Our starting design is a 69-residue minibinder with four helices, set against the uncharacterized protein RC0915 from Rickettsia conorii.

Here is the target: MSVQNICSTKAYDMLISNDNAFLVDVRTREEWQQVGIPHLDNKNKVIFLSWQLNKDFEDNFLSIVNDKIHAIIFFLCRSGYRSFIAANFITNIGYKNCYNISDGFEGNNQDKGWKQNNLPWQF

And here is the starting binder: MITIKDAFEYMKNTLKEKFGLSDKLAEAIVKAYFLANTDKEDAKKKILADYDDISEEKLDQAFDEINRI

Folding the sequences together gives this model.
Amino acid sequence: MSVQNICSTKAYDMLISNDNAFLVDVRTREEWQQVGIPHLDNKNKVIFLSWQLNKDFEDNFLSIVNDKIHAIIFFLCRSGYRSFIAANFITNIGYKNCYNISDGFEGNNQDKGWKQNNLPWQF
Amino acid sequence: MITIKDAFEYMKNTLKEKFGLSDKLAEAIVKAYFLANTDKEDAKKKILADYDDISEEKLDQAFDEINRI
């Protein structure tokens, strides 16, 4: 199984149309506070769990998502690179419907990202 | 379009360009970032023990830079 890359606009459409879809923001706490966070009407679908040097990443993920191994899970970071690493790890432990939001929250050299695509977000 | 190899190489090259790190040191730092469930202080201790060409302060800056990608 490999991680699928998907753009933020398509990911958003799937998040709002599927009860079994979740967004994992793997950015830093500083980024959440200073850059802003994605917004969904159902806040239970957004999980804030930093990837970087986090000894508790897997345990915290499992405590939130538990045994929903068929859930559709979108991973988000600034530009798509950090989130791919997290998505790849979670795929390898048995979650079969993981997606990397490859344009990120703030975009990259290829694409605009969540904010510039005018998807909902807040400070 | 993004692969695990792409993410690894992008991060390694960023560190080499920004901090002038050797290839091996940059690789070691990125490897620590790639491992799930890594304890930050343990990773720093191992890198500082294995490499004498980086200070703790510079290592912290390198991890912070990867965290902005």

All the structures and binding outcomes we will discuss are computed predictions, not measurements.

At one end of the interface, the binder's Ile2, Ile4, Ala7, Tyr10 and Met11 cover a hydrophobic patch formed by target Tyr81, Phe84 and Ile85. Binder Tyr33 bridges from that target helix to the target loop carrying Trp51 and Gln52, while binder Asn37 and Thr38 make hydrogen bonds farther along. The binder's tail uses its backbone to hydrogen-bond with target Arg78, Ser79 and Arg82.

Each candidate is made from the best design so far, the incumbent, and compared with it. Residues belong to the binder unless I assign them to the target.

## Candidate 1

Taken together, Met11→Phe, Asn37→Gly and Ile69→Gln appear to disfavor predicted binding. Phenylalanine misses target Ile85, which the flexible methionine reaches. Glycine gives up the hydrogen bonds to target Glu58, and glutamine no longer rests on target Tyr81. Any of these losses could contribute.

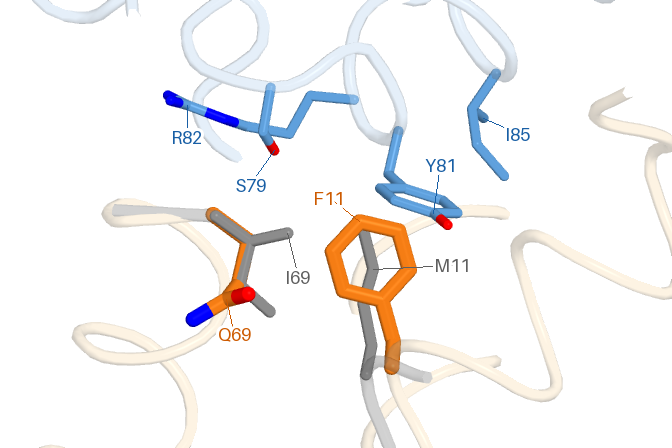
Met11→Phe and Ile69→Gln near target Tyr81 and Ile85, with old side chains gray, new ones orange and target residues blue. The close-ups each come from a single predicted structure, whose polar contacts are dashed; the discussion ignores those that don't recur across predictions.

## Candidate 2

Given Ile2→Asp, Thr38→His and Arg68→Glu, we expect diminished binding. Ile2 nestles among target Gly80, Tyr81, Phe84 and Ser102, whereas aspartate only grazes the phenylalanine, plausibly because burying a charge is costly. His38 also loses threonine's backbone pairing with target Asn54 and Lys55. Glu68 keeps the backbone bond to target Arg78.

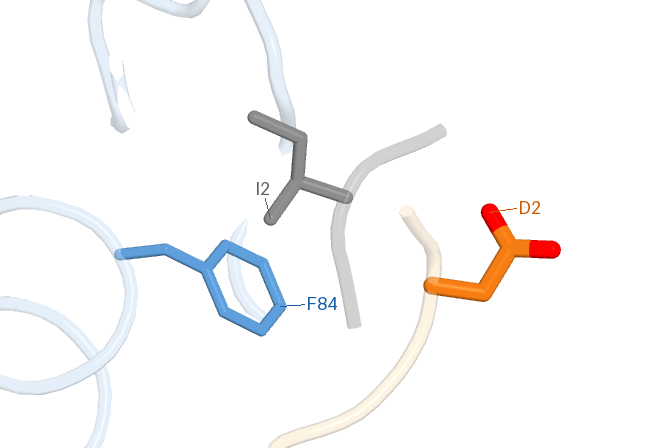
Ile2→Asp beside target Phe84, with the old binder laid onto the new pose.

## Candidate 3

Under Ile2→Asn, predicted affinity moves downward. Asparagine abandons isoleucine's packing, and its backbone bonds to target Ser2 instead of target Asn5. Met1 takes over some of those contacts, apparently without making up the loss. This single replacement suggests that the site prefers a nonpolar side chain even to an uncharged polar one.

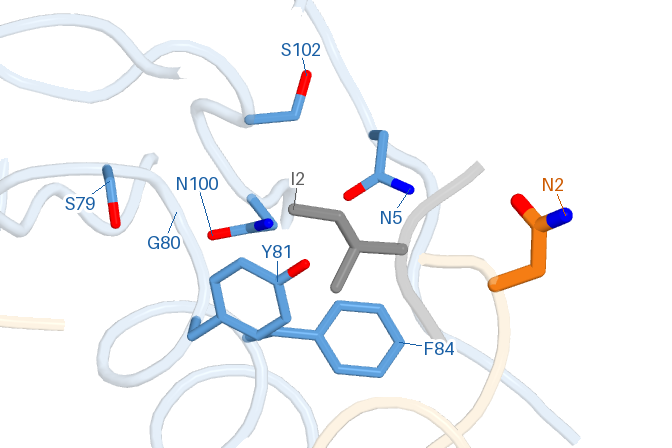
Ile2→Asn with target Asn5, Tyr81, Phe84 and Ser102.

## Candidate 4

For Met1→Gln, Tyr33→Thr and Asn67→Thr, the computed binding outlook is likely negative. Thr33 gains a hydrogen bond to target Gln52 but lacks the ring's reach to target Arg82 and Ile85. Thr67 loses target Thr28, and Met11 comes off the target helix. Position 1 makes little contact either way, so lost packing elsewhere is the likelier cause.

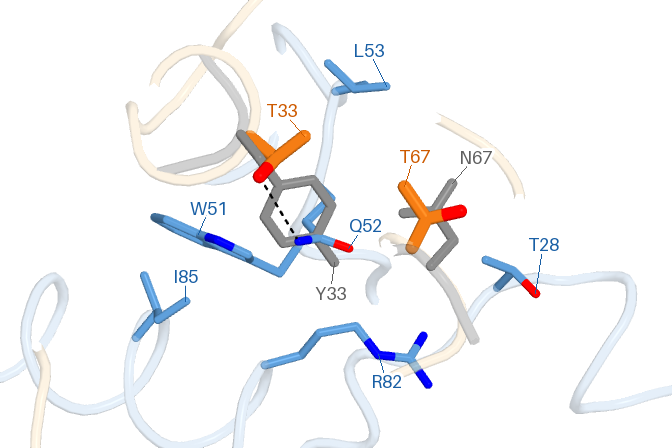
Tyr33→Thr and Asn67→Thr among target Thr28, Trp51, Gln52 and Arg82.

## Candidate 5

With Ile2→Phe, Ala7→Thr and Arg68→Tyr, the modelled complex is about as tight as the incumbent's. Phenylalanine covers isoleucine's site, though without the backbone bond to target Asn5. Thr7 adds contact with target Ile85 and Tyr68 with target Glu31, while Met11 and Tyr33 shed some packing. Gains and losses may cancel, and the incumbent stays.

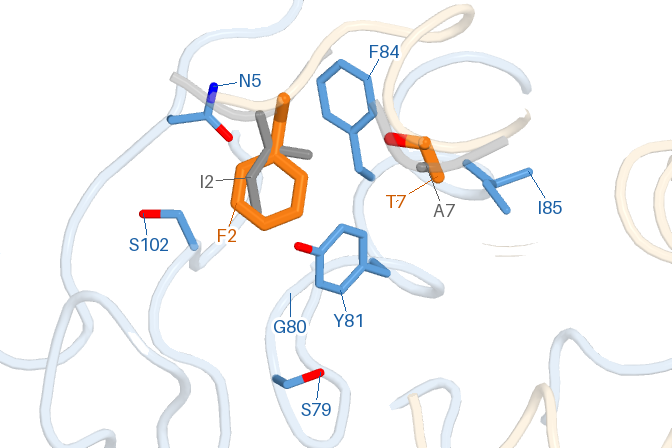
Ile2→Phe and Ala7→Thr beside target Tyr81, Phe84 and Ile85.

## Candidate 6

Phe34→Met is predicted to render the binder more potent at binding the target. Both side chains lie against target Ile85, so the contact changes are elsewhere: Ala7 now reaches that same residue, and Asn67 hydrogen-bonds to target Gln52. Perhaps a flexible chain lets the helices settle better than a rigid ring does. We carry Met34 forward.

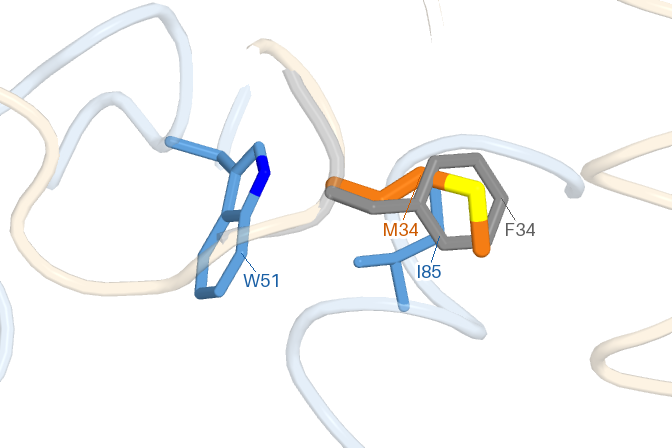
Phe34→Met with target Trp51 and Ile85.

## Candidate 7

As a group, Ile4→Ser, Phe63→Ile and Arg68→Tyr appear to strongly disfavor modelled binding. Small, polar serine gives up most of Ile4's contact with target Phe84, Ile85 and Asn88, and Ile63 hardly reaches target Leu53. Met11 loses its packing too. Tyr68 gains contact with target Thr28 and Glu31, which seems poor compensation for so much hydrophobic surface.

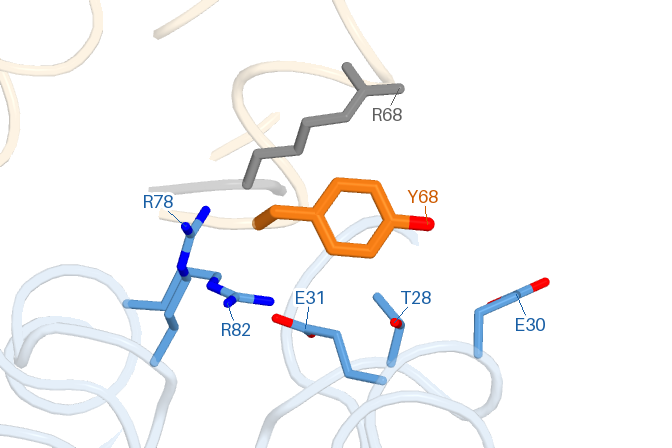
Arg68→Tyr near target Thr28, Glu31, Arg78 and Arg82.

## Candidate 8

Given Asn37→Gln, the expectation is weaker binding. Asparagine hydrogen-bonds to target Glu58 and to the target backbone at Phe57 and Glu58. Glutamine still leans on target Lys55 but makes none of those bonds. The amide is the same, only one methylene farther out, which suggests that length is what matters.

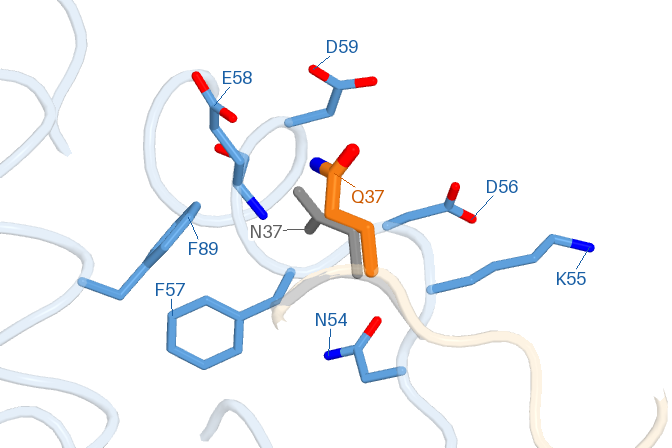
Asn37→Gln beside target Lys55, Phe57 and Glu58.

## Candidate 9

Under Ile2→Leu, Lys40→Arg and Arg68→Trp, computed affinity drops sharply. Leucine keeps target Tyr81 and Phe84 but loses target Gly80 and Ser102, so shape may matter alongside hydrophobicity. Arg40 stays on target Leu53, and Trp68 adds target Glu31 and Gln34. Meanwhile Tyr33 and Ile69 both lose packing, and we cannot blame any one replacement.

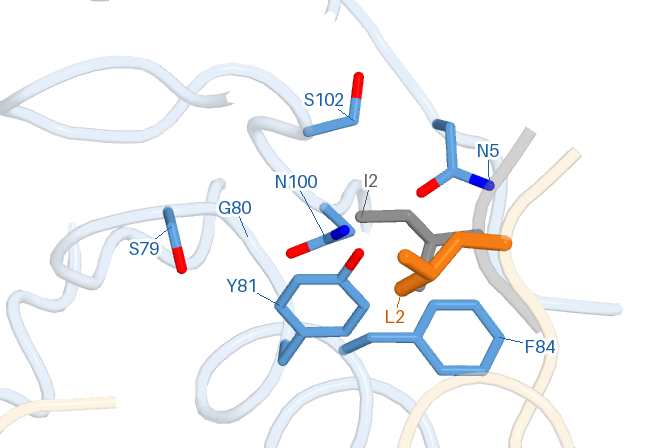
Ile2→Leu among target Gly80, Tyr81, Phe84 and Ser102.

## Candidate 10

For Leu35→Lys, Ala36→Gly and Asn67→Asp, the predicted binding outlook is positive. The contacts do little to explain it. Position 35 stays peripheral, Gly36 has less contact than alanine with target Trp51 and Phe89, and Asp67 keeps asparagine's partners. Its negative charge may suit nearby target Arg82, and Tyr33 picks up target Leu53, but neither effect is isolated. All three replacements join the incumbent.

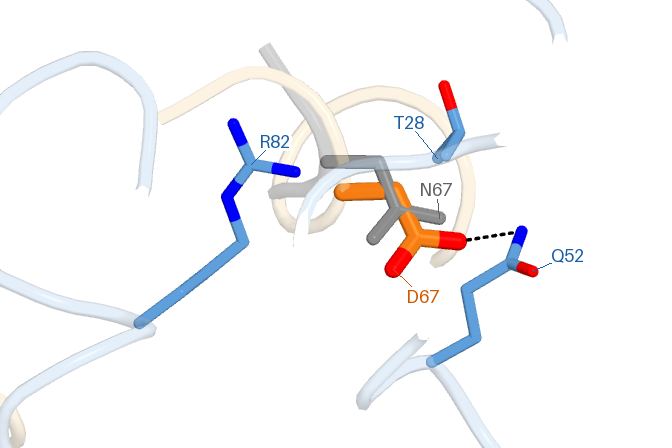
Asn67→Asp with target Thr28, Gln52 and Arg82.

## Candidate 11

The complex bearing Tyr10→His is predicted to be essentially no tighter or looser than the incumbent's. Either ring sits against target Tyr81, and the other contacts hold. The tyrosine hydroxyl therefore seems dispensable, but with nothing gained, Tyr10 stays.

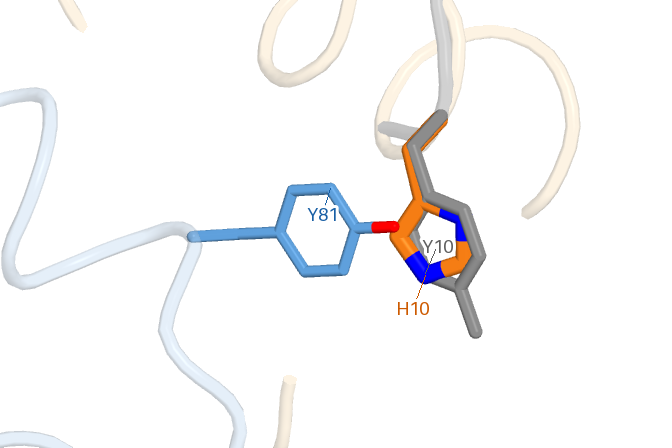
Tyr10→His beside target Tyr81.

## Candidate 12

Ile2→Trp, Lys35→Met and Asp67→Glu leave the binder with far lower predicted affinity. Tryptophan keeps isoleucine's packing partners but loses the backbone bond to target Asn5. The longer Glu67 bonds to target Ser50 and the backbone of target Gln52, while Met35 remains marginal. Ala7 and Tyr33 lose some packing, so added bulk may shift the binder, though the contacts hardly explain so large a fall.

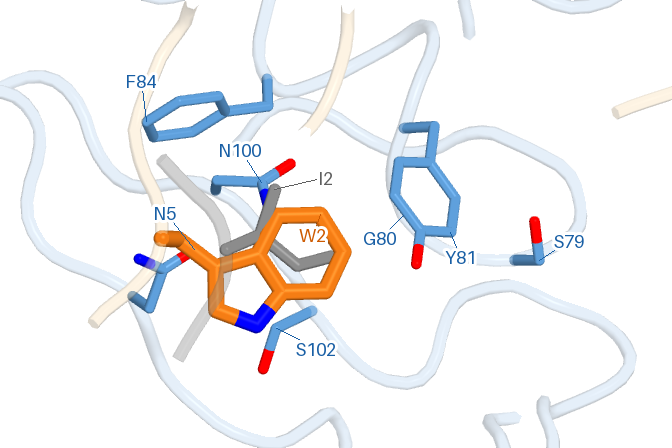
Ile2→Trp among target Asn5, Tyr81, Phe84 and Ser102.

## Candidate 13

In combination, Tyr33→Glu, Met34→Phe and Asp67→Asn weigh heavily against predicted binding. Glu33 hydrogen-bonds to target Trp51 and Gln52 but forfeits the ring's packing against target Trp51, Leu53 and Arg82. Phe34 still meets target Ile85, while Asn67 loses target Thr28. Those two replacements undo accepted changes, so the missing ring may be only part of the cost.

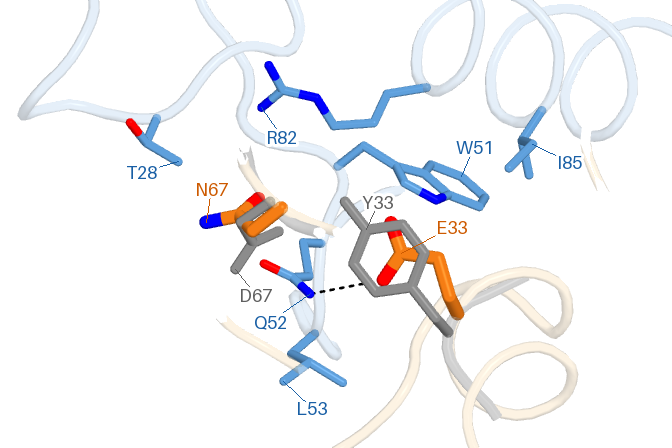
Tyr33→Glu and Asp67→Asn near target Thr28, Trp51, Gln52 and Arg82.

## Candidate 14

Given Tyr10→Phe, Tyr33→Phe and Lys40→Phe, we expect reduced binding. Phe10 and Phe40 keep their respective partners, target Tyr81 and Leu53. Without its hydroxyl, the ring at 33 trades target Gln52 for target Ile85. Asp67 gains a salt bridge to target Arg82, but both it and Met11 lose packing, which may outweigh that gain.

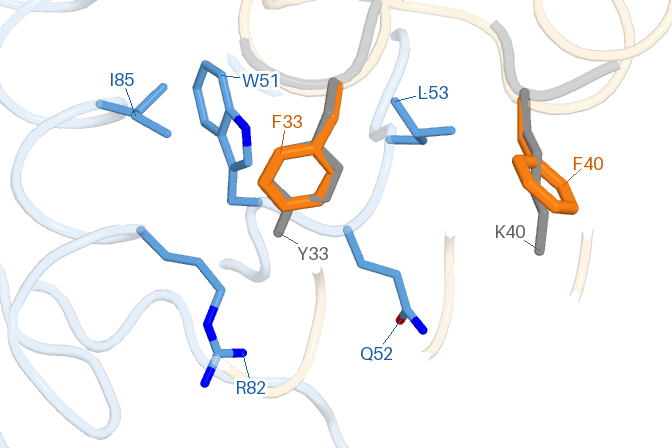
Tyr33→Phe and Lys40→Phe with target Trp51, Gln52, Leu53 and Ile85.

## Candidate 15

Under Ile4→His, Tyr10→Leu and Ile69→Asp, modelled affinity moves steeply downward. His4 merely brushes target Phe84 and Asn88, where isoleucine sits snugly. Leu10 still meets target Tyr81, but Asp69 and Met11 both lose it. Putting polar groups over this hydrophobic patch is a plausible cause.

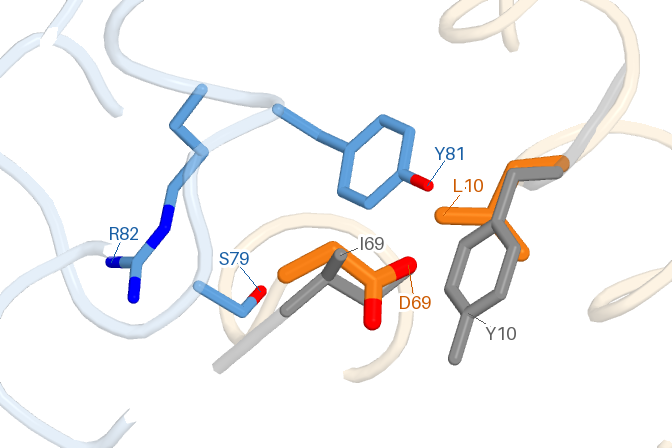
Ile69→Asp and Tyr10→Leu beside target Ser79, Tyr81 and Arg82.

## Candidate 16

For Asp6→Ser, the computed binding outlook is slightly positive. Both residues only skim target Tyr81, so the contacts offer no explanation. Removing a charge at the rim of a hydrophobic patch might help a little. We keep Ser6.

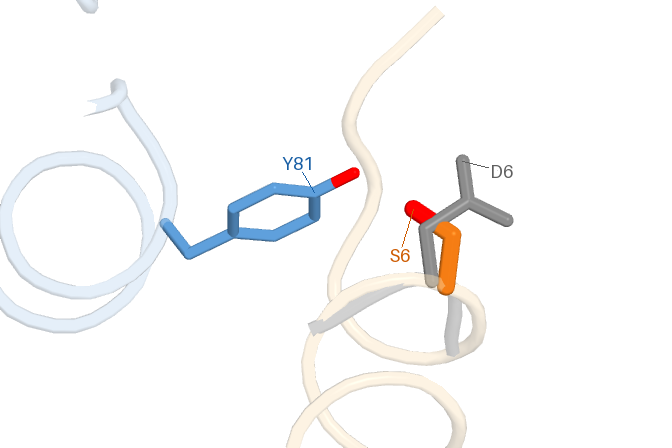
Asp6→Ser near target Tyr81.

## Candidate 17

With Ile2→His, Ser6→Trp and Asp67→Arg, the modelled complex is likely far looser than the incumbent's. Histidine loses target Gly80, Tyr81 and Ser102. Trp6 gains packing against target Tyr81 and Phe84, and Arg67 forms a salt bridge with target Glu30, yet these do not rescue the candidate. The poorly filled site at position 2 and a positive charge near target Arg82 could both be costly.

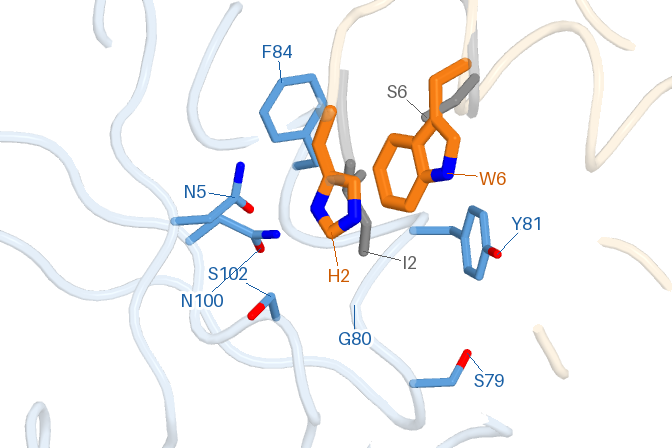
Ile2→His and Ser6→Trp among target Asn5, Tyr81 and Phe84.

## What this target wants

The best design overall is candidate 16, which carries Asp6→Ser, Phe34→Met, Leu35→Lys, Ala36→Gly and Asn67→Asp. It is predicted to bind far better than the starting design, and its interface is modelled with confidence.

Here is its sequence: MITIKSAFEYMKNTLKEKFGLSDKLAEAIVKAYMKGNTDKEDAKKKILADYDDISEEKLDQAFDEIDRI

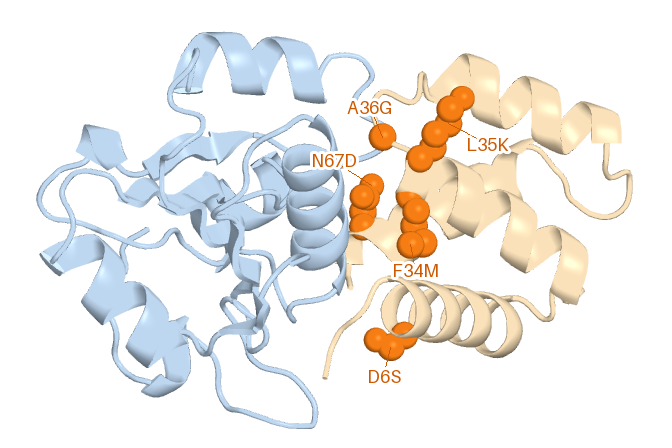
The final complex, with the target pale blue, the binder pale orange and side chains that differ from the start as orange spheres.

The predictions favor hydrophobic cover over target Tyr81, Phe84 and Ile85, supplied by Ile2, Ile4, Met11, Met34 and Ile69, with either tyrosine or histidine at position 10. At position 2, nothing tried beats isoleucine, and only phenylalanine appears in a candidate that holds level. At 34, methionine does better than phenylalanine.

Across the rest of the interface, they favor a bridging tyrosine at 33, the short amide of Asn37 at target Glu58, and Thr38 and Phe63 against target Leu53. Aspartate appears to suit position 67, near target Arg82. Of these, only Asn37 is tested by a lone replacement, so the others are less certain.

They argue against polar side chains at 2, 4 and 69, a longer amide at 37, and losing the ring at 33. New hydrogen bonds or salt bridges repeatedly fail to rescue candidates that lose packing. The predicted gains come from keeping the main anchors and making modest changes around them.